# Redesigning a minibinder against a SUEL-type lectin domain

The target was the SUEL-type lectin domain-containing protein of Sparus aurata.

Target sequence: SSRNLNFSLQIPGGTTKLHLPLHPSKSVTVPCVTPQILHTVACEHSLAFLQCGKITRSLLVIFVLGADYGRRDSSTCSINRPANHLQNTLCSRPTTKVAESCNGKSSCSVKASNSVFGDPCSDSYKYLVPSTECE

Starting binder sequence: MTLKELIEKAKKNNGDIDDFGELYQAAQEEGMDEETLDAYAEFFQQPYSDSEQKKAFKQFLDVLEEFLQ

The two are predicted to dock like this:
């Protein structure tokens, strides 16, 4: 299960509220949050909002494992976009900027934009995918 | 920085939504209603236009000021 239990997934075609009960498909119930790696998506021009909840009496903090700004498939962040903005799926800019901005904080935001990350591929509609834990 | 100081910083940044995360954390620590905070967080995670984002962020700052009264 995810330590970031209130984290919302932003996907093309809508917002999905992530329900992270302590592994409902498992026979074991854990009252404490176990670490999980979360992959989130922030479409270009939107805000990547990273947040950790509390465990016991401590507010958990963000640890960013990595982040990539670009496009690796044609379906993510695709609503109302022309097909030619979606076809370059080899667009990748690994970045440490999300870690630099967010590590150690309980919540953090970074705009998914060329102005923050540079433009790894012109004419593509890009998205940011941070991989995070709460600890 | 206090929530009040963060609100003033955000106003000087001409409605730049990059300040949202700090404001969220400070407001949460001051006990503001999390449903309200999360509604704004959901809005800003959508790729709305700059005009729509700026309007919503200004509204958010007004809501935070009212909370502090």

All structures and outcomes were computed rather than measured, each effect coming from a comparison of predicted interfaces.

## Trial 1: Ala41 to Val, Tyr48 to Gly

Changing binder Ala41 to Val in helix 3 and Tyr48 to Gly in the following loop greatly improved predicted binding. Valine kept alanine's packing against target Phe49 with a larger hydrophobic group. Tyr48 had lacked a stable partner, whereas Gly48 formed a main-chain hydrogen bond with target His45, perhaps helped by glycine's flexibility. Both changes were carried forward.

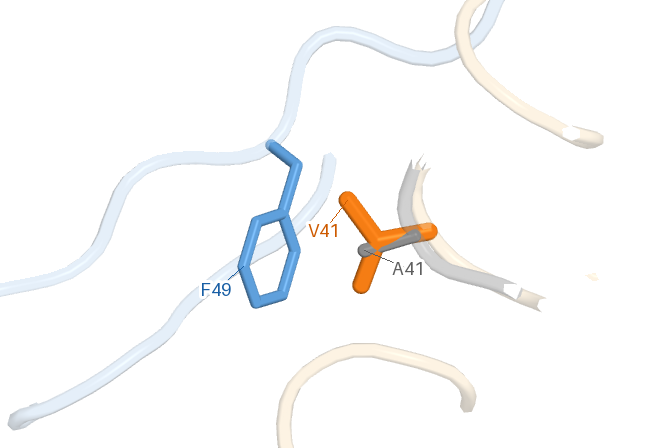
Ala41 to Val beside target Phe49, with the old side chain gray, the new one orange and target residues blue. Throughout, dashed lines are the polar contacts of just the one model drawn; a bond that most other predictions lack is treated as absent in the text.

## Trial 2: Tyr24 to Thr, Gln53 to Asp

Tyr24 to Thr in helix 2, with Gln53 to Asp in helix 4, made the modelled interaction much weaker than in the best design so far. Threonine still touched target Phe49 but lost tyrosine's packing and hydrogen bond with target Gln51. Position 53 traded hydrogen bonds to target His45 and Lys111 for a salt bridge with that lysine, while binder Asp50 lost its own. Neither change was kept.

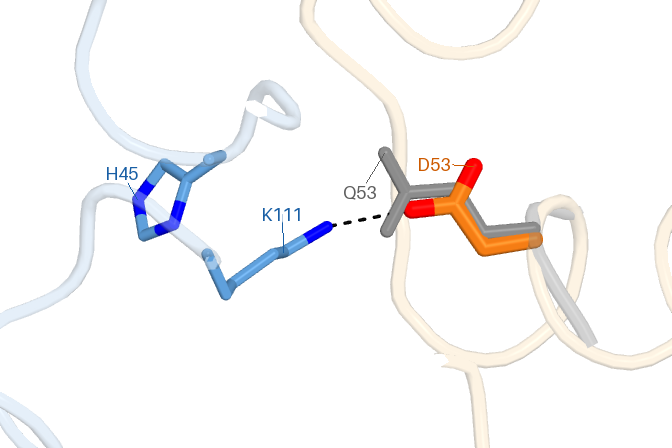
Gln53 to Asp near target His45 and Lys111, with the old binder laid onto the new pose.

## Trial 3: Glu29 to Ala, Asp50 to Asn

Predicted binding was reduced by Glu29 to Ala in helix 2 and Asp50 to Asn in helix 4, and both were dropped. Position 29 lost only a marginal contact with target Leu59. The likelier cost was at position 50, where a salt bridge to target Lys111 became a hydrogen bond from a neutral amide.

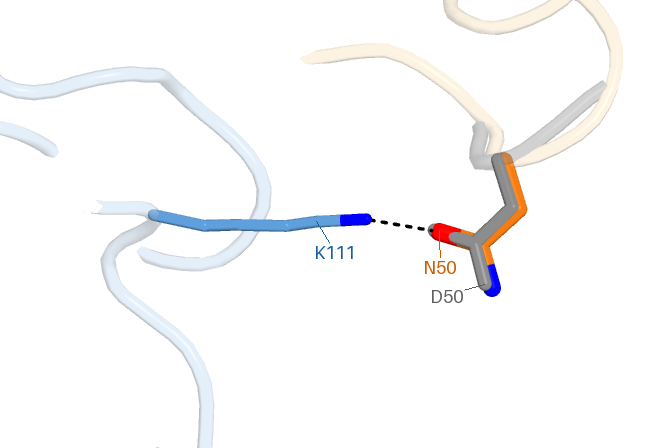
Asp50 to Asn beside target Lys111, overlaid in the new pose.

## Trial 4: Glu22 to Asp, Phe43 to Tyr, Val63 to Thr

Glu22 to Asp, Phe43 to Tyr and Val63 to Thr, in helices 2, 3 and 4 respectively, were expected to give a stronger binder and were retained. The shorter acid preserved the salt bridge to target Lys105, and the other two positions made no lasting target contact. The binder shifted and its Gln25 gained a hydrogen bond to target Ser106, but no single change could be credited.

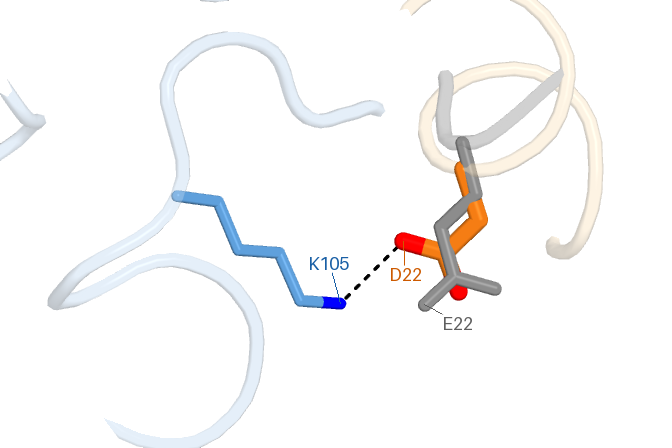
Glu22 to Asp beside target Lys105.

## Trial 5: Asp18 to Asn, Gln53 to Asp

Asp18 to Asn in helix 2, combined with Gln53 to Asp, improved predicted binding and gave the new best design so far. Asp18 had only grazed the target, whereas Asn18 hydrogen-bonded to the backbone of target Lys111 and, through its own backbone, to target Ser109. Asp53 again took over the Lys111 salt bridge from binder Asp50. Its acceptance here suggested that Thr24 had been the main liability in trial 2.

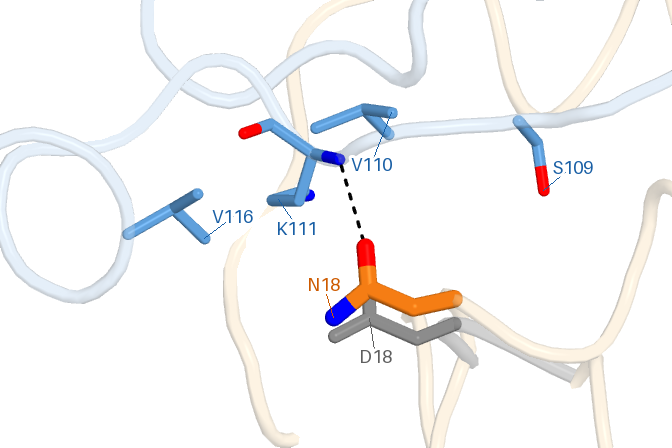
Asp18 to Asn among target Ser109, Val110, Lys111 and Val116.

## Trial 6: Asp22 to Gly, Tyr24 to His

With Asp22 to Gly and Tyr24 to His, the modelled interaction became weaker, and the pair was set aside. Glycine gave up the salt bridge to target Lys105, and histidine kept contact with target Phe49 but not Gln51. Binder Gln28 hydrogen-bonded to Gln51 instead, apparently without making up the losses.

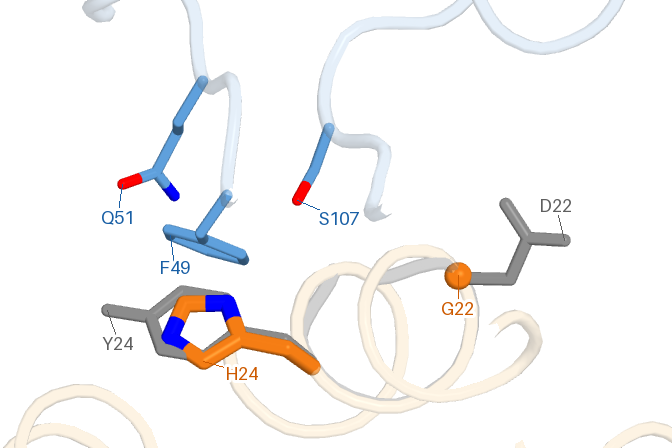
Tyr24 to His and Asp22 to Gly near target Phe49, Gln51 and Ser107, overlaid in the new pose.

## Trial 7: Phe20 to Leu, Asp22 to Phe

Phe20 to Leu and Asp22 to Phe, both in helix 2, were predicted to impair binding severely and were discarded. Leucine still lay against target Leu47 and Phe49 but no longer reached Ser109. Phe22 rested on target Lys105 and Cys108, probably a poor exchange for a charge pair.

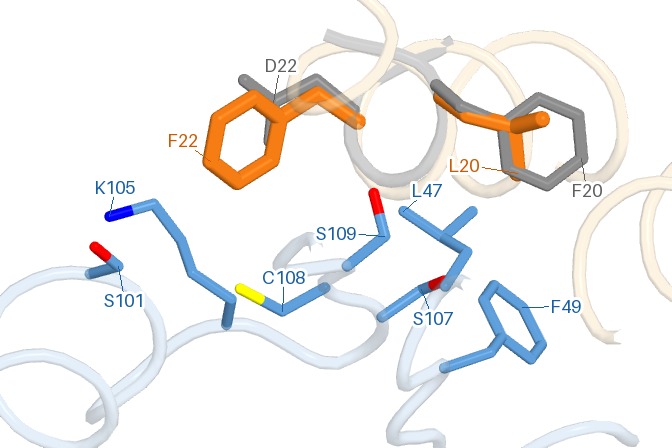
Phe20 to Leu and Asp22 to Phe near target Leu47, Phe49, Lys105 and Cys108, overlaid in the new pose.

## Trial 8: Gly21 to Thr, Gln45 to Trp

Gly21 to Thr in helix 2 and Gln45 to Trp in helix 3 sharply reduced predicted binding and were rejected. No reliable arrangement of the complex emerged. The backbone of Gly21 had hydrogen-bonded to target Ser107 and Ser109, an approach that may leave no room for a side chain. Tryptophan may also have crowded target Ser46, Leu47 and Phe49, which Gln45 had only brushed.

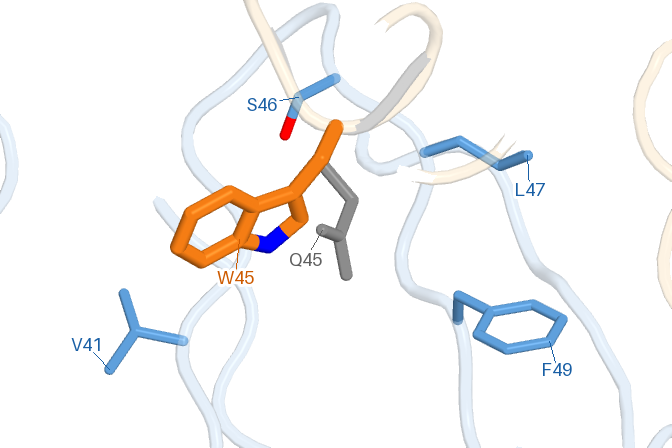
Gln45 to Trp near target Ser46, Leu47 and Phe49, with the variant laid onto the earlier pose.

## Trial 9: Tyr24 to Val, Asp53 to Asn

A much weaker binder was expected from Tyr24 to Val and Asp53 to Asn, so neither was adopted. Valine touched target Phe49 but missed Gln51, and asparagine lost the salt bridge to target Lys111. Although binder Asp50 resumed that bridge, binder Ile17 and Asn18 lost their contacts with the lysine.

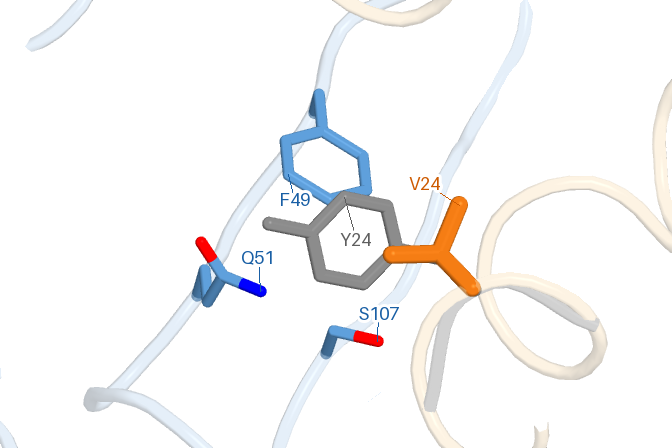
Tyr24 to Val near target Phe49, Gln51 and Ser107, overlaid in the new pose.

## Trial 10: Phe20 to Met, Gly48 to Ala

Phe20 to Met and Gly48 to Ala weakened the modelled interaction and were not kept. Methionine retained packing with target Leu47 but not Phe49, while alanine preserved the main-chain bond to target His45. The missing aromatic ring therefore seemed the likelier cause.

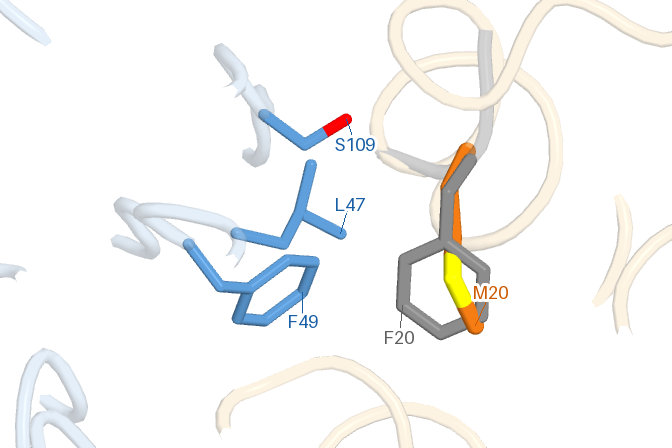
Phe20 to Met near target Leu47, Phe49 and Ser109.

## Trial 11: Val41 to Met, Gln45 to Leu

Predicted binding was greatly reduced by Val41 to Met and Gln45 to Leu, and both were dropped. Methionine still met target Phe49, and the Leu45 backbone bonded to target Ser27. However, the binder shifted and its Tyr24 lost hold of target Gln51, suggesting that these helix 3 changes had displaced helix 2.

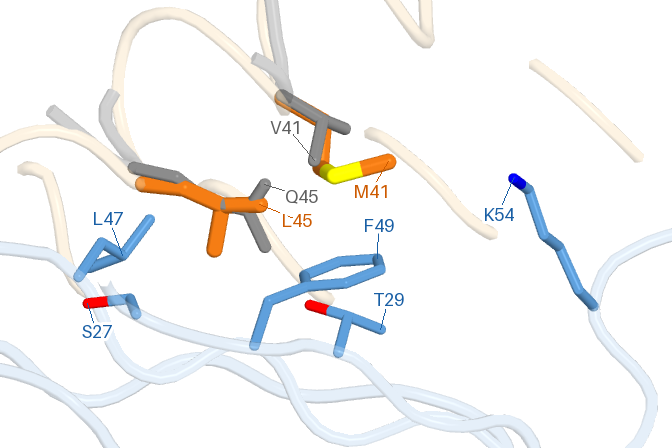
Gln45 to Leu and Val41 to Met near target Ser27, Leu47 and Phe49, overlaid in the new pose.

## Trial 12: Gly21 to Leu, Pro47 to Lys

Gly21 to Leu, with Pro47 to Lys in the loop, was predicted to impair binding heavily and was rejected. As with Thr21, the binder could not be placed reliably, consistent with a need for glycine there. Removing proline, which had rested against target His45 and Ser46, may have contributed.

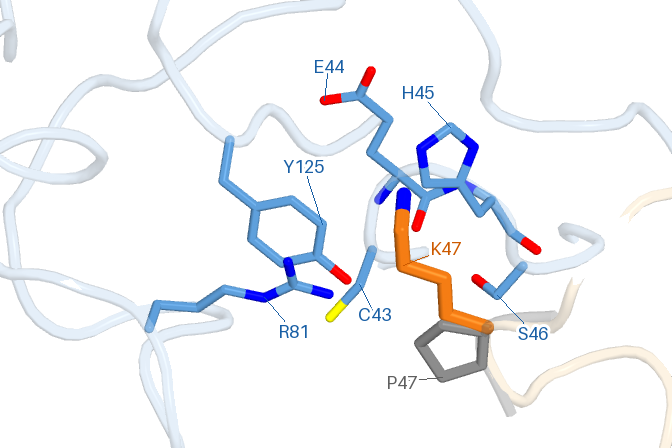
Pro47 to Lys near target His45, Ser46 and Arg81, with the variant laid onto the earlier pose.

## Trial 13: Asn18 to Asp, Phe20 to Tyr

The modelled interaction became far weaker with Asn18 to Asp and Phe20 to Tyr, and neither was retained. Asp18 kept both hydrogen bonds, and Tyr20 stayed on target Leu47 and Phe49, losing only Ser109. Burying a charge or hydroxyl can be costly, but the contacts did not explain so large an effect.

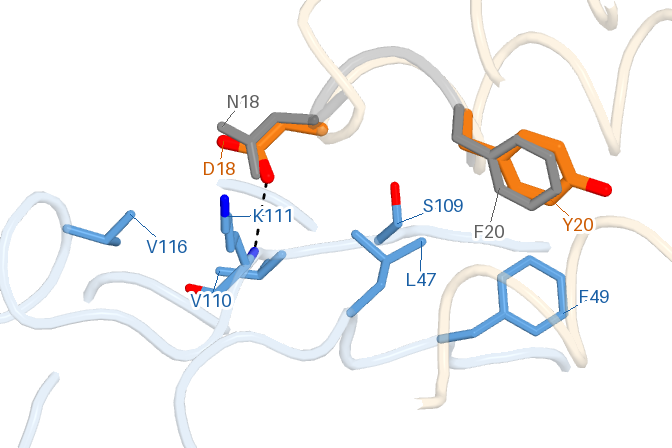
Asn18 to Asp and Phe20 to Tyr near target Leu47, Phe49, Ser109 and Lys111, overlaid in the new pose.

## Trial 14: Tyr24 to Phe, Pro47 to Arg

Tyr24 to Phe and Pro47 to Arg were expected to make a much weaker binder and were discarded. Phenylalanine preserved the ring's packing but lacked the hydroxyl to bond with target Gln51. Arginine exchanged proline's contacts for target Arg3, Cys43 and Tyr125, yet lay close to target Arg81, where repulsion may have offset those gains.

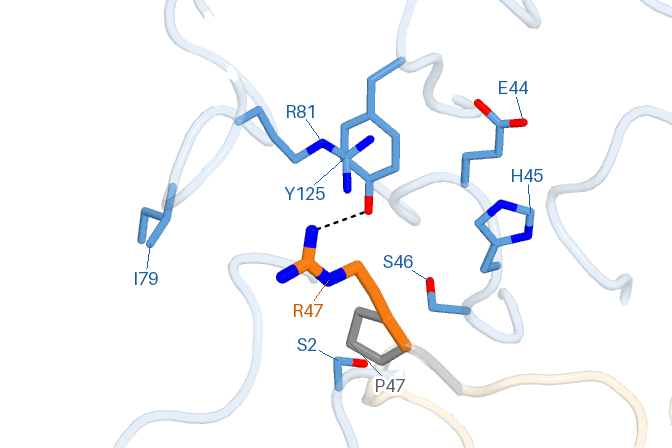
Pro47 to Arg near target His45, Arg81 and Tyr125, overlaid in the new pose.

## Trial 15: Glu29 to Leu, Glu42 to Gln

Glu29 to Leu and Glu42 to Gln left predicted binding essentially unchanged, and the best design so far stood. Leucine turned a glancing contact with target Leu59 into packing, without evident benefit. Position 42, in helix 3, had no persistent target partner in either form.

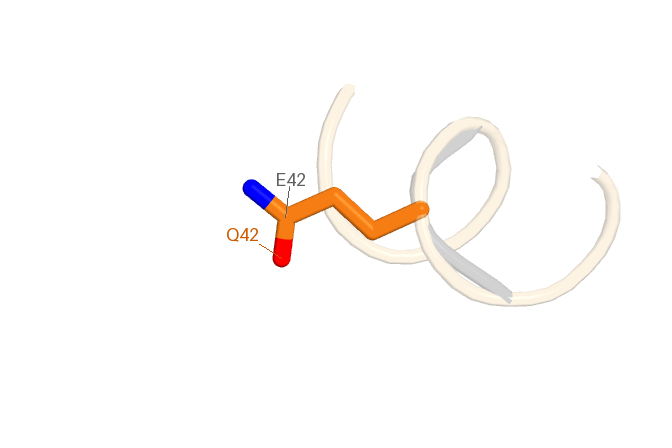
Glu42 to Gln, overlaid in the new pose, with no target residue near enough to draw.

## Trial 16: Asp22 to Asn, Gln46 to Leu

Asp22 to Asn and the loop change Gln46 to Leu reduced predicted binding and were set aside. Position 46 merely skimmed target His45 and Ser46 before and after. The loss more plausibly arose at position 22, where the salt bridge to target Lys105 became a hydrogen bond.

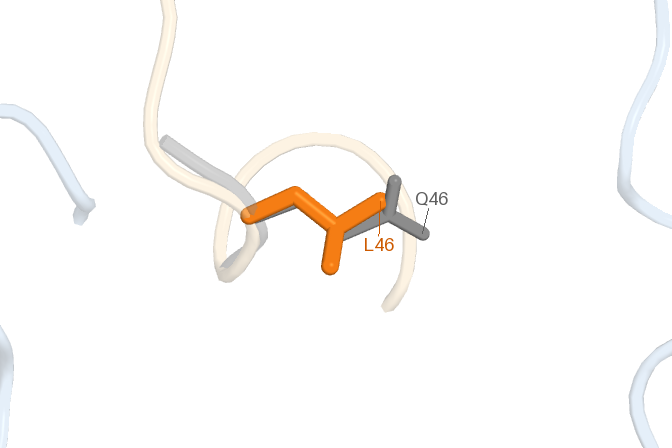
Gln46 to Leu, overlaid in the new pose, with no target residue near enough to draw.

## Trial 17: Asp22 to Asn, Phe44 to Tyr

Pairing Asp22 to Asn with Phe44 to Tyr in helix 3 made the modelled interaction much weaker, and both were dropped. The bridge to target Lys105 was lost again, while Tyr44 kept phenylalanine's packing and main-chain bond with target Leu47. The larger loss than in trial 16 suggested that the hydroxyl fitted poorly, perhaps causing the shift that separated binder Ile17 from target Lys111.

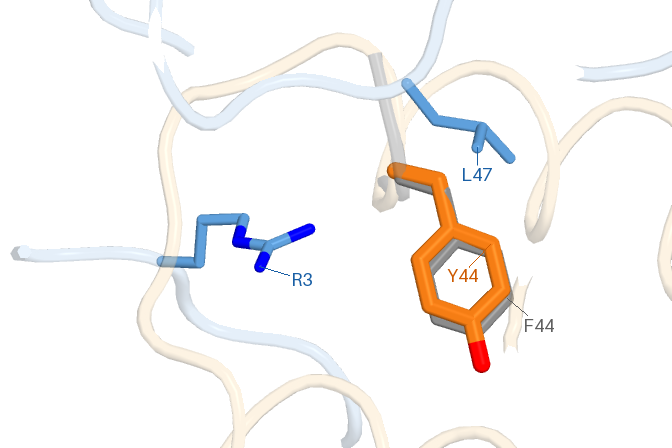
Phe44 to Tyr near target Arg3 and Leu47, overlaid in the new pose.

## Trial 18: Ile17 to Val, Gln25 to Ala

Ile17 to Val and Gln25 to Ala, both in helix 2, were predicted to improve binding and were kept. Valine held target Leu47 but released Lys111, and alanine gave up hydrogen bonds to target Ser106 and Ser107. The smaller residues may have let the binder settle better: its Asp38 gained a salt bridge with target Lys54, and its Gly48 backbone bonded to target Lys111.

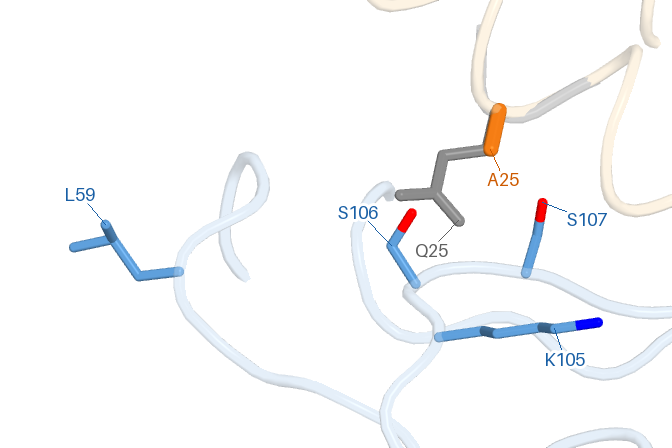
Gln25 to Ala near target Leu59, Lys105, Ser106 and Ser107.

## The resulting design and the target's preferences

Trial 18 gave the best design overall, expected to be a far stronger binder than the starting one.

Final binder sequence: MTLKELIEKAKKNNGDVNDFGDLYAAAQEEGMDEETLDAYVEYFQQPGSDSEDKKAFKQFLDTLEEFLQ

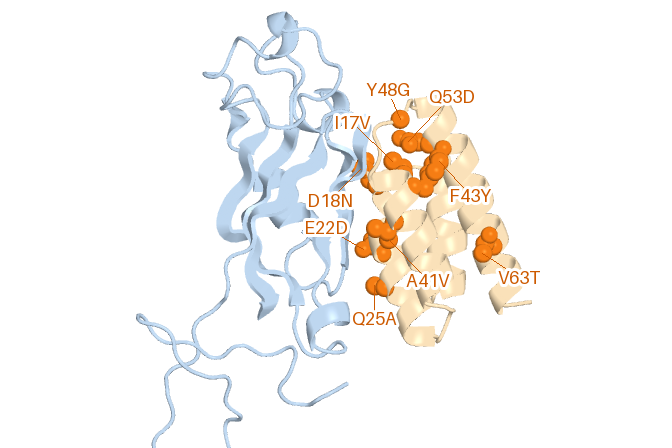
The final complex, with the target pale blue, the binder pale orange and side chains that differ from the start as orange spheres.

The predictions favored a hydrophobic patch of binder Val17, Phe20, Val41 and Phe44 over target Leu47 and Phe49. Beside it, binder Tyr24 offered both a ring for Phe49 and a hydroxyl for target Gln51. Binder Asp22, Asp38 and Asp53 paired with target Lys105, Lys54 and Lys111 respectively. Hydrogen bonds involving the backbone came from binder Asn18, Gly21, Phe44 and Gly48, while Pro47 seated the loop on target His45 and Ser46.

Because changes were made in groups, preferences at single positions remained inferences. Within that limit, the predictions argued against adding a side chain at binder position 21, replacing Phe20 or Tyr24, removing the charge at 22, adding a hydroxyl at 44, placing large hydrophobic residues at 41 and 45, or putting a positive charge at 47.